User: The target is 30S ribosomal protein S30 from Piscirickettsiaceae: MNINVQTKSFRLTKSLKVFTKEKLAGALSSFEDRMHAVTIRLSDVNGPRGGNDKRCHVQMVVEGLPDIIVEGTKSNMYAAINNALDRSVRALKKRLKRQRDRLKLDRKSIRHPVAECGRSPA

The starting design is a 65-residue minibinder: SNDDDEFFEALFEAIDRILEEDGDEEALRRVFQRALEEASEENQAQVREIYMVMLRAIRRRRRRN

Backbone model:
């Protein structure tokens, strides 16, 4: 799994890069077999004005699925990263469950044609 | 809030200096002892989580040589 961390409007420090990579690797570790790449884009939308202006955008390239994109916006970057990662895990679980359900349905349909019986684990 | 933002910014700046100076687990622990003393009650759990994440990262760095 290739993890890329980018920033807009501010400098990416080593501490933030390391924290983000380590946090992401931990949160997505159970999906590693399906994950080709993850890009995290961090930004400070309002800068000096404050508020909920820290944004974490996560783009996931997942085997057999369209790219999954989630984001979180919070008052500090730590909270934004956590929020976006929670959303990433939820989106992955939902999309992978739907794919599993589709594959079960396809196996039942393939049983009808001459499809490869040896490939059906049921 | 701005106060929480400044607290976490200072914390990550301190961690950044540890990483730039190739600091060890003891340097990290000292930074986080001070951070827990300064953190509000509601931020305590977040500070502890950041510590565990960074501790894991430093340990992984040492293994790679």
């Amino acid at each position: 799994m290739n993890i890329n961390v980018q920033t807009k409007s501010f400098r990416l420090t080593k501490s933030l890069k390391v924290f983000t990579k380590e946090k992401l690797a931990g949160a997505l570790s159970s999906f590693e077999d399906r994950m080709h790449a993850v890009t995290i884009r961090l930004s400070d939308v309002n800068g000096p004005r404050g508020g909920n202006d820290k944004r974490c955008h996560v783009q996931m390239v997942v085997e057999g699925l369209p790219d999954i994109i989630v984001e979180g916006t919070k008052s500090n970057m730590y909270a934004a990263i956590n929020n976006a990662l929670d959303r990433s895990v939820r989106a992955l679980k939902k999309r992978l469950k739907r794919q599993r359900d589709r594959l079960k349905l396809d196996r039942k349909s393939i049983r009808h044609p001459v499809a490869e019986c040896g490939r059906s684990p049921a | 809030s701005n106060d929480d933002d400044e607290f976490f910014e200072a914390l990550f700046e301190a961690i950044d200096r540890i990483l730039e100076e190739d600091g060890d687990e003891e340097a990290l622990r000292r930074v986080f002892q001070r951070a827990l003393e300064e953190a509000s009650e509601e931020n305590q759990a977040q500070v502890r989580e950041i510590y565990m994440v960074m501790l894991r990262a430093i340990r992984r760095r040492r293994r790679r040589n």

How does it sit on the target?

Model: The structures and outcomes here are all computed, so no verdict reflects a measured affinity. Binder helix 1 lays F12, I15, D16 and L19 around target S15, while S1, D5 and F8 reach target S75, K54 and N76, respectively. Binder helix 3 covers target V18, F19 and Y78, with salt bridges from E49 to target K23 and from R60 to target E22.

User: What does the candidate E25P/E49D/V53T do?

Model: Binder E25 has no steady contact, E49 pairs with target K23 and Y78, and V53 rests on target F19 and E22. Predicted affinity rises, making this the incumbent, the design that further mutations build on. D49 keeps both partners and T53 adds target K23. Short polar side chains may suit this charged edge, though no mutation is isolated.

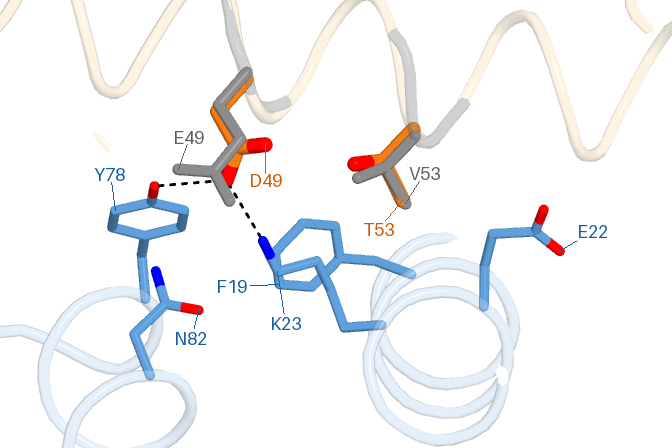
V53T and E49D beside target F19, E22, K23 and Y78, with old side chains gray, new ones orange and target residues blue. Dashes in these pictures mark polar contacts in a single prediction; the text counts only contacts that most of the models share.

User: And D4N/D16L/Q46F?

Model: Binder D4 grazes target N76, D16 hydrogen-bonds to the backbone of target K14 and S15, and Q46 lies against target Y78. Predicted affinity falls. The leucine only leans on target K14, and F46 shifts to target A79. Aspartate probably caps the start of the target helix, which a leucine side chain cannot do.

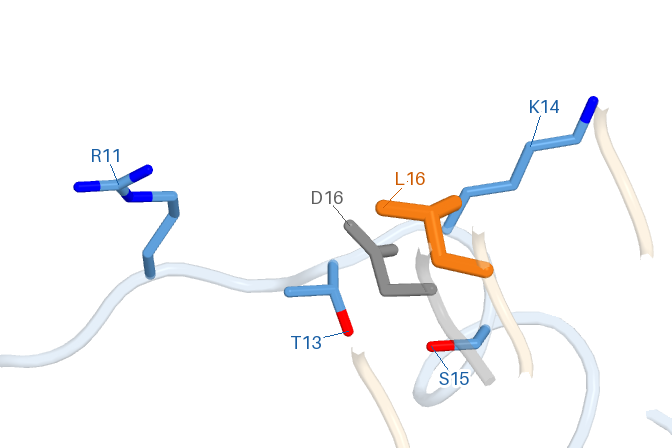
D16L beside target T13, K14 and S15.

User: What about S1H/R56H/R60N?

Model: Binder S1 brushes target S75, and both arginines form salt bridges with target E22. This candidate's predicted affinity falls. H56 still hydrogen-bonds to that glutamate, but N60 hardly reaches it, suggesting that the positive charges matter.

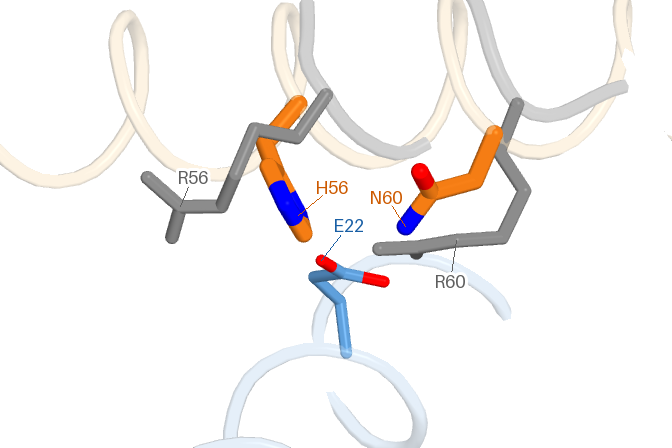
R56H and R60N near target E22.

User: How does S1D/Q46M/R56N fare?

Model: These binder positions respectively skim target S75, touch Y78 and pair with E22. Predicted affinity falls below the incumbent's. D1 and M46 keep similar contacts, so the salt bridge missing from N56 is the likeliest cost.

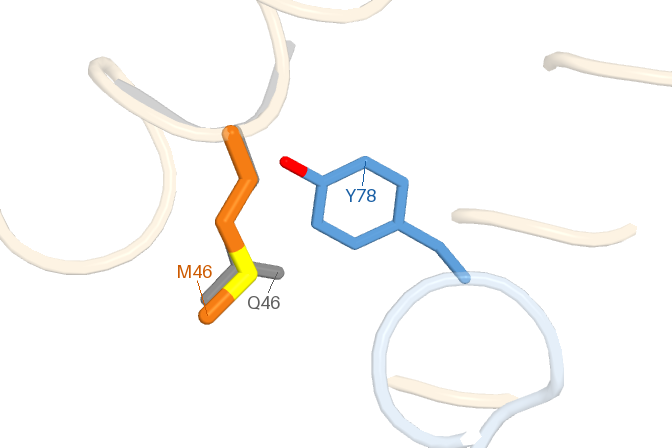
Q46M beside target Y78.

User: What happens with D4L/D49E/R56E?

Model: Binder D4 lies at the fringe by target N76, D49 holds target K23 and Y78, and R56 pairs with target E22. Predicted affinity falls sharply. E49 keeps its partners, while E56 has none. Placing a negative charge near target E22 plausibly turns attraction into repulsion.

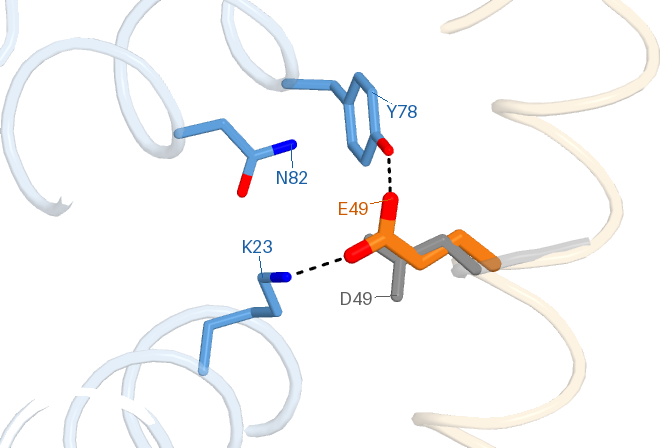
D49E with target K23, Y78 and N82.

User: And D4L/F12Q/Q46F?

Model: Binder F12 sits on target S15 and F19, D4 grazes target N76, and Q46 meets target Y78. Predicted affinity holds about level, so the incumbent stays. Q12 hydrogen-bonds to target T13 and Y78, and F46 touches target N76 and A79. These contacts may offset the lost aromatic packing.

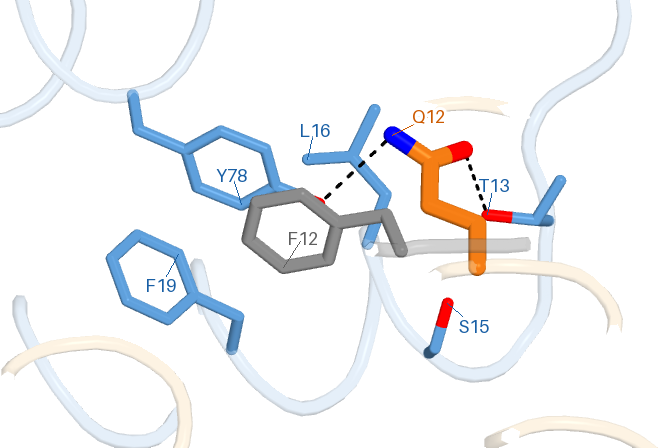
F12Q among target T13, S15, F19 and Y78.

User: What does S1F/I15D/E20F change?

Model: Binder I15 rests on target S15, while S1 and E20 just brush target S75 and K14. There is a large fall in predicted affinity. F20 settles against target K14, but D15 nearly loses contact, and binder R56 loses its salt bridge. A charge in place of a nonpolar interface residue may be the main penalty.

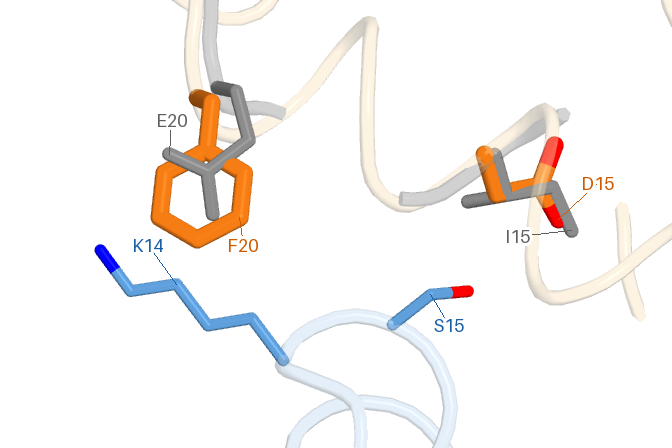
E20F and I15D near target K14 and S15.

User: How about D4S/Q46D/R61L?

Model: Binder D4 skims target N76, Q46 lies on target Y78, and R61 sits near the like charge of target K14. Predicted affinity rises, and this becomes the incumbent. D46 adds a hydrogen bond to target Y78, while S4 and L61 make no steady contact. Binder D5 trades target K54 for S75 and N76. The new bonds and reduced repulsion could both contribute.

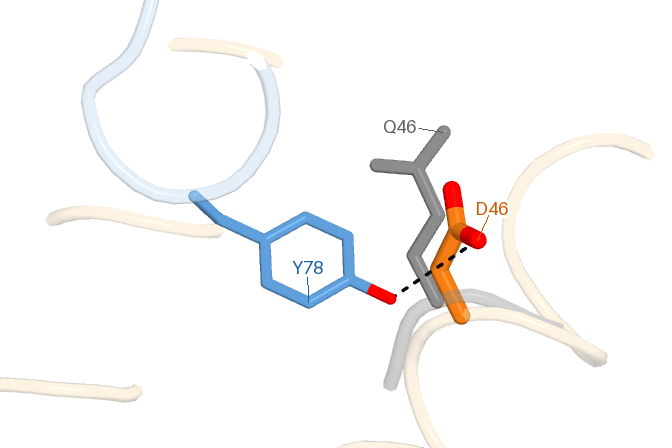
Q46D beside target Y78.

User: What about F12I/D16T/T53W?

Model: Binder F12 touches target S15, F19 and Y78, D16 bonds to the target backbone, and T53 meets target F19, E22 and K23. Predicted affinity falls steeply. The candidate cannot be placed reliably on the target, so there are no new contacts to explain the loss.

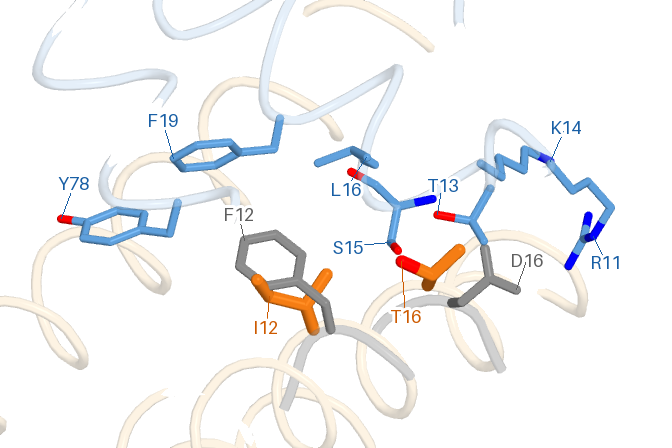
F12I and D16T, laid onto the incumbent's pose, near target K14, S15, F19 and Y78.

User: And S1N/D5E/F32A?

Model: Of these binder residues, only D5 has steady contacts, hydrogen-bonding to target S75 and N76. Predicted affinity is essentially unchanged, and the mutations are not kept. E5 forms a salt bridge with target K54 instead, apparently an even exchange.

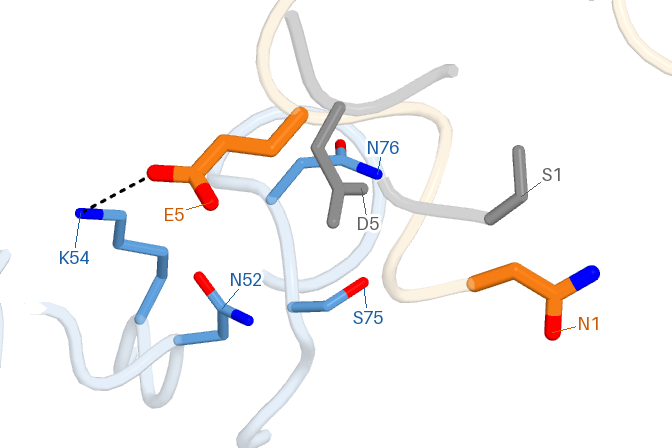
D5E and S1N near target K54, S75 and N76.

User: How does D5E/D24S/R64Q compare?

Model: Binder D5 again starts on target S75 and N76, while D24 and R64 have no steady partners. Predicted affinity stays about the same, leaving the incumbent in place. E5 reaches target K54 but also approaches target D53, whose negative charge may temper the attraction.

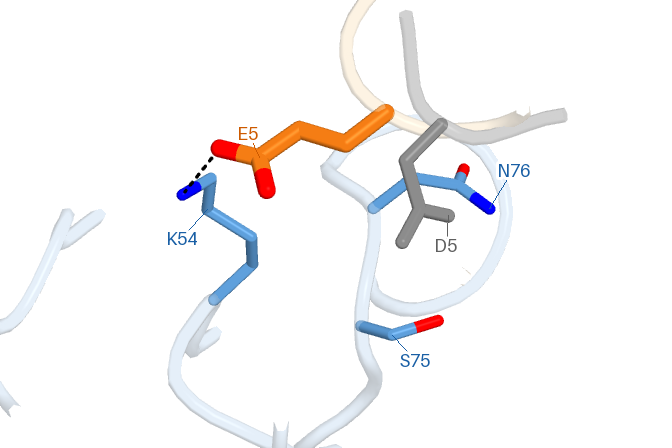
D5E with target K54, S75 and N76.

User: And D5E/Q33E/N65Q?

Model: Binder D5 has those same partners, and Q33 and N65 have none. Predicted affinity again holds steady, so nothing carries forward. E5 lies by target K54 and D53. Across these backgrounds, either acid seems acceptable at binder position 5.

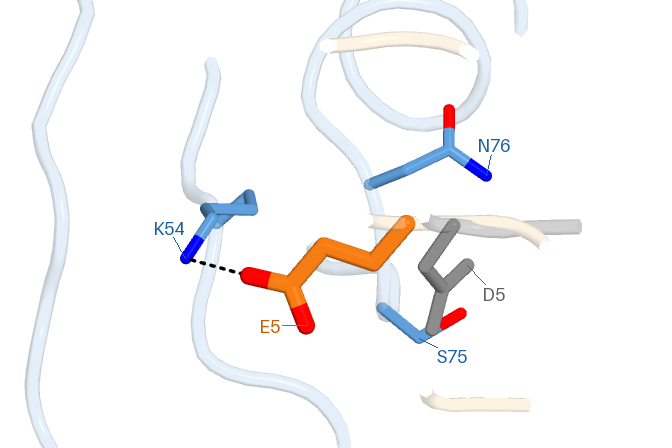
D5E beside target K54, S75 and N76.

User: What does F12L/D16E/M54I do?

Model: Binder F12 spans target S15, F19 and Y78, D16 bonds to the target backbone, and M54 covers target V18 and F19. Predicted affinity falls a long way. E16 preserves the backbone bonds, but L12 retains only target Y78 and I54 only target F19. Thinner hydrophobic packing is a likely cause.

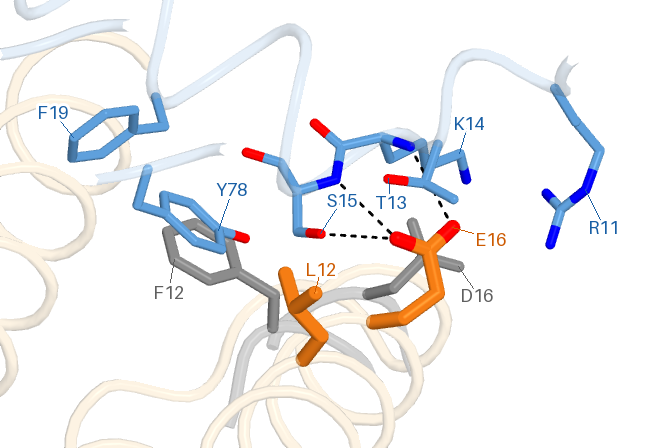
D16E and F12L near target K14, S15, F19 and Y78.

User: How about F8A/E9L/M54F?

Model: Binder F8 and E9 lightly touch target N76 and K54, and M54 lies over target V18 and F19. Here predicted affinity falls. F54 keeps both partners and adds target S15, while A8 contacts target N76. The contacts do not clearly explain this result.

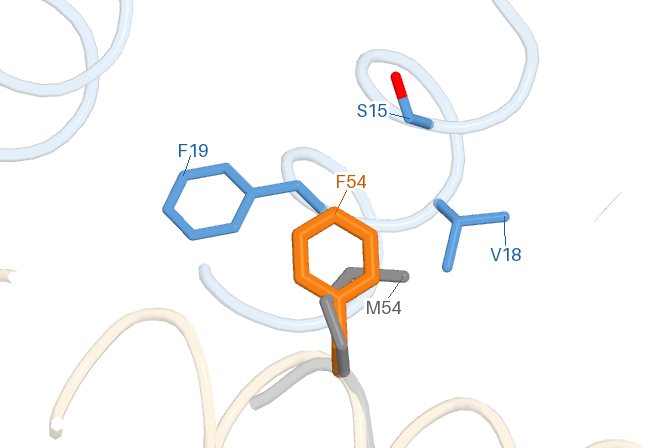
M54F with target S15, V18 and F19.

User: What happens with E9D/F12L/D49E?

Model: Binder E9 grazes target K54, F12 rests on target S15, F19 and Y78, and D49 engages target K23 and Y78. The fall in predicted affinity is large. L12 leaves both aromatic rings for target L16, and E49 loses the hydrogen bond to target Y78. Both candidates containing F12L give up that position's contact with target F19, which may contribute.

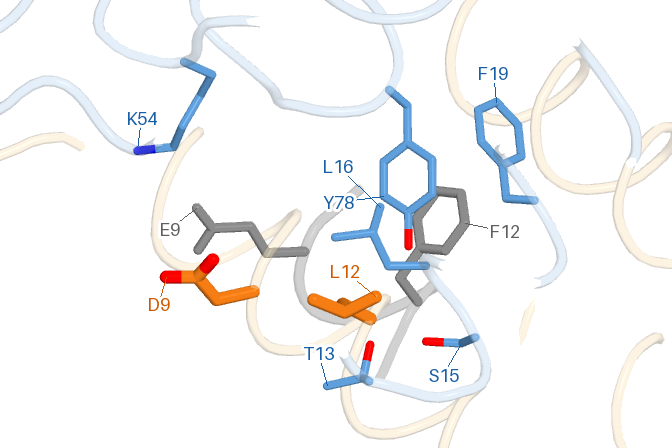
F12L and E9D near target L16, F19, K54 and Y78.

User: And F8Y/I15V/D16Y?

Model: Binder F8 brushes target N76, I15 touches target S15, and D16 bonds to the backbone of target K14 and S15. Predicted affinity falls. Y8 rests on target N76 and Y78, and V15 keeps its partner, but Y16 loses the backbone bonds. As with D16L, the missing helix cap is a plausible reason.

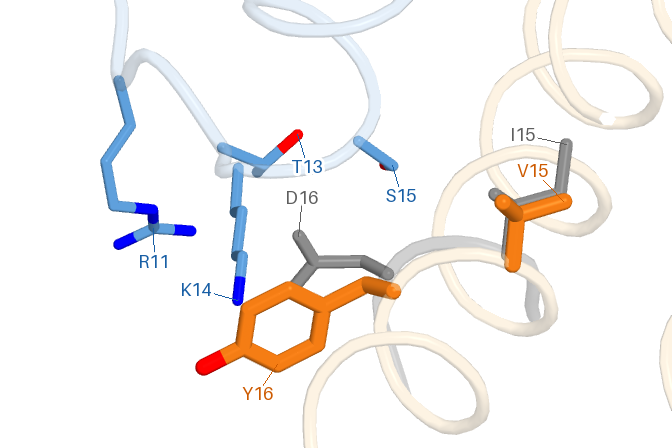
D16Y and I15V beside target T13, K14 and S15.

User: What about E9F/L19F/R60K?

Model: Binder E9 skims target K54, L19 nestles against target K14, S15 and V18, and R60 pairs with target E22. With these mutations, predicted affinity falls. K60 keeps the salt bridge and F9 finds target R11, but the binder's new F19 loses target K14, including a backbone hydrogen bond. The ring may fit less well than leucine.

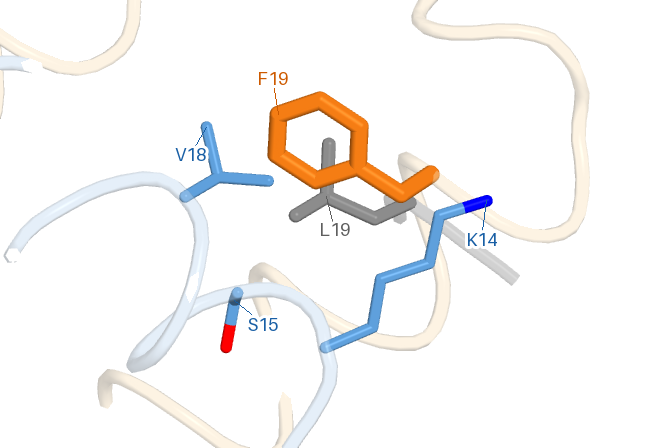
L19F with target K14, S15 and V18.

User: Which design comes out best overall?

Model: The design carrying E25P/E49D/V53T and D4S/Q46D/R61L has a confidently modelled interface and a predicted affinity far above the start's. Its sequence is: SNDSDEFFEALFEAIDRILEEDGDPEALRRVFQRALEEASEENQADVRDIYMTMLRAIRRLRRRN

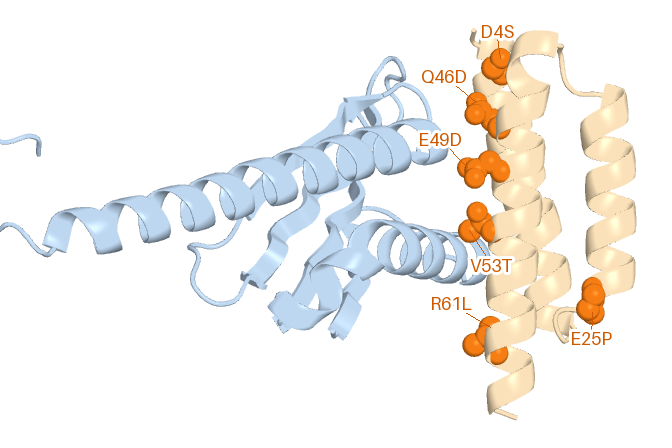
The whole final complex, with the target pale blue, the binder pale orange and side chains that differ from the start as orange spheres.

User: What does this target want from a binder?

Model: The mutations come in groups, so individual roles are inferred. The predictions favor a nonpolar center, with binder F12, I15, L19, I50 and M54 covering target S15, V18, F19 and Y78. Around it, they favor aspartate at binder position 16 for the backbone of target K14 and S15, and short acids at 46 and 49 for target Y78, with 49 also pairing with target K23. Binder T53 suits the edge of the patch, and R56 and R60 complement target E22. Binder position 5 accepts either acid, and a neutral residue at 61 avoids a like charge near target K14.

The changes to avoid in the binder, by these predictions, are removing the positive charge at 56, putting an acid at 15, replacing D16, and adding rings at 19 or 54. Candidates with leucine or isoleucine at 12 fare much worse, although one with glutamine holds level, so that position appears to need either aromatic packing or hydrogen bonds that make up for it.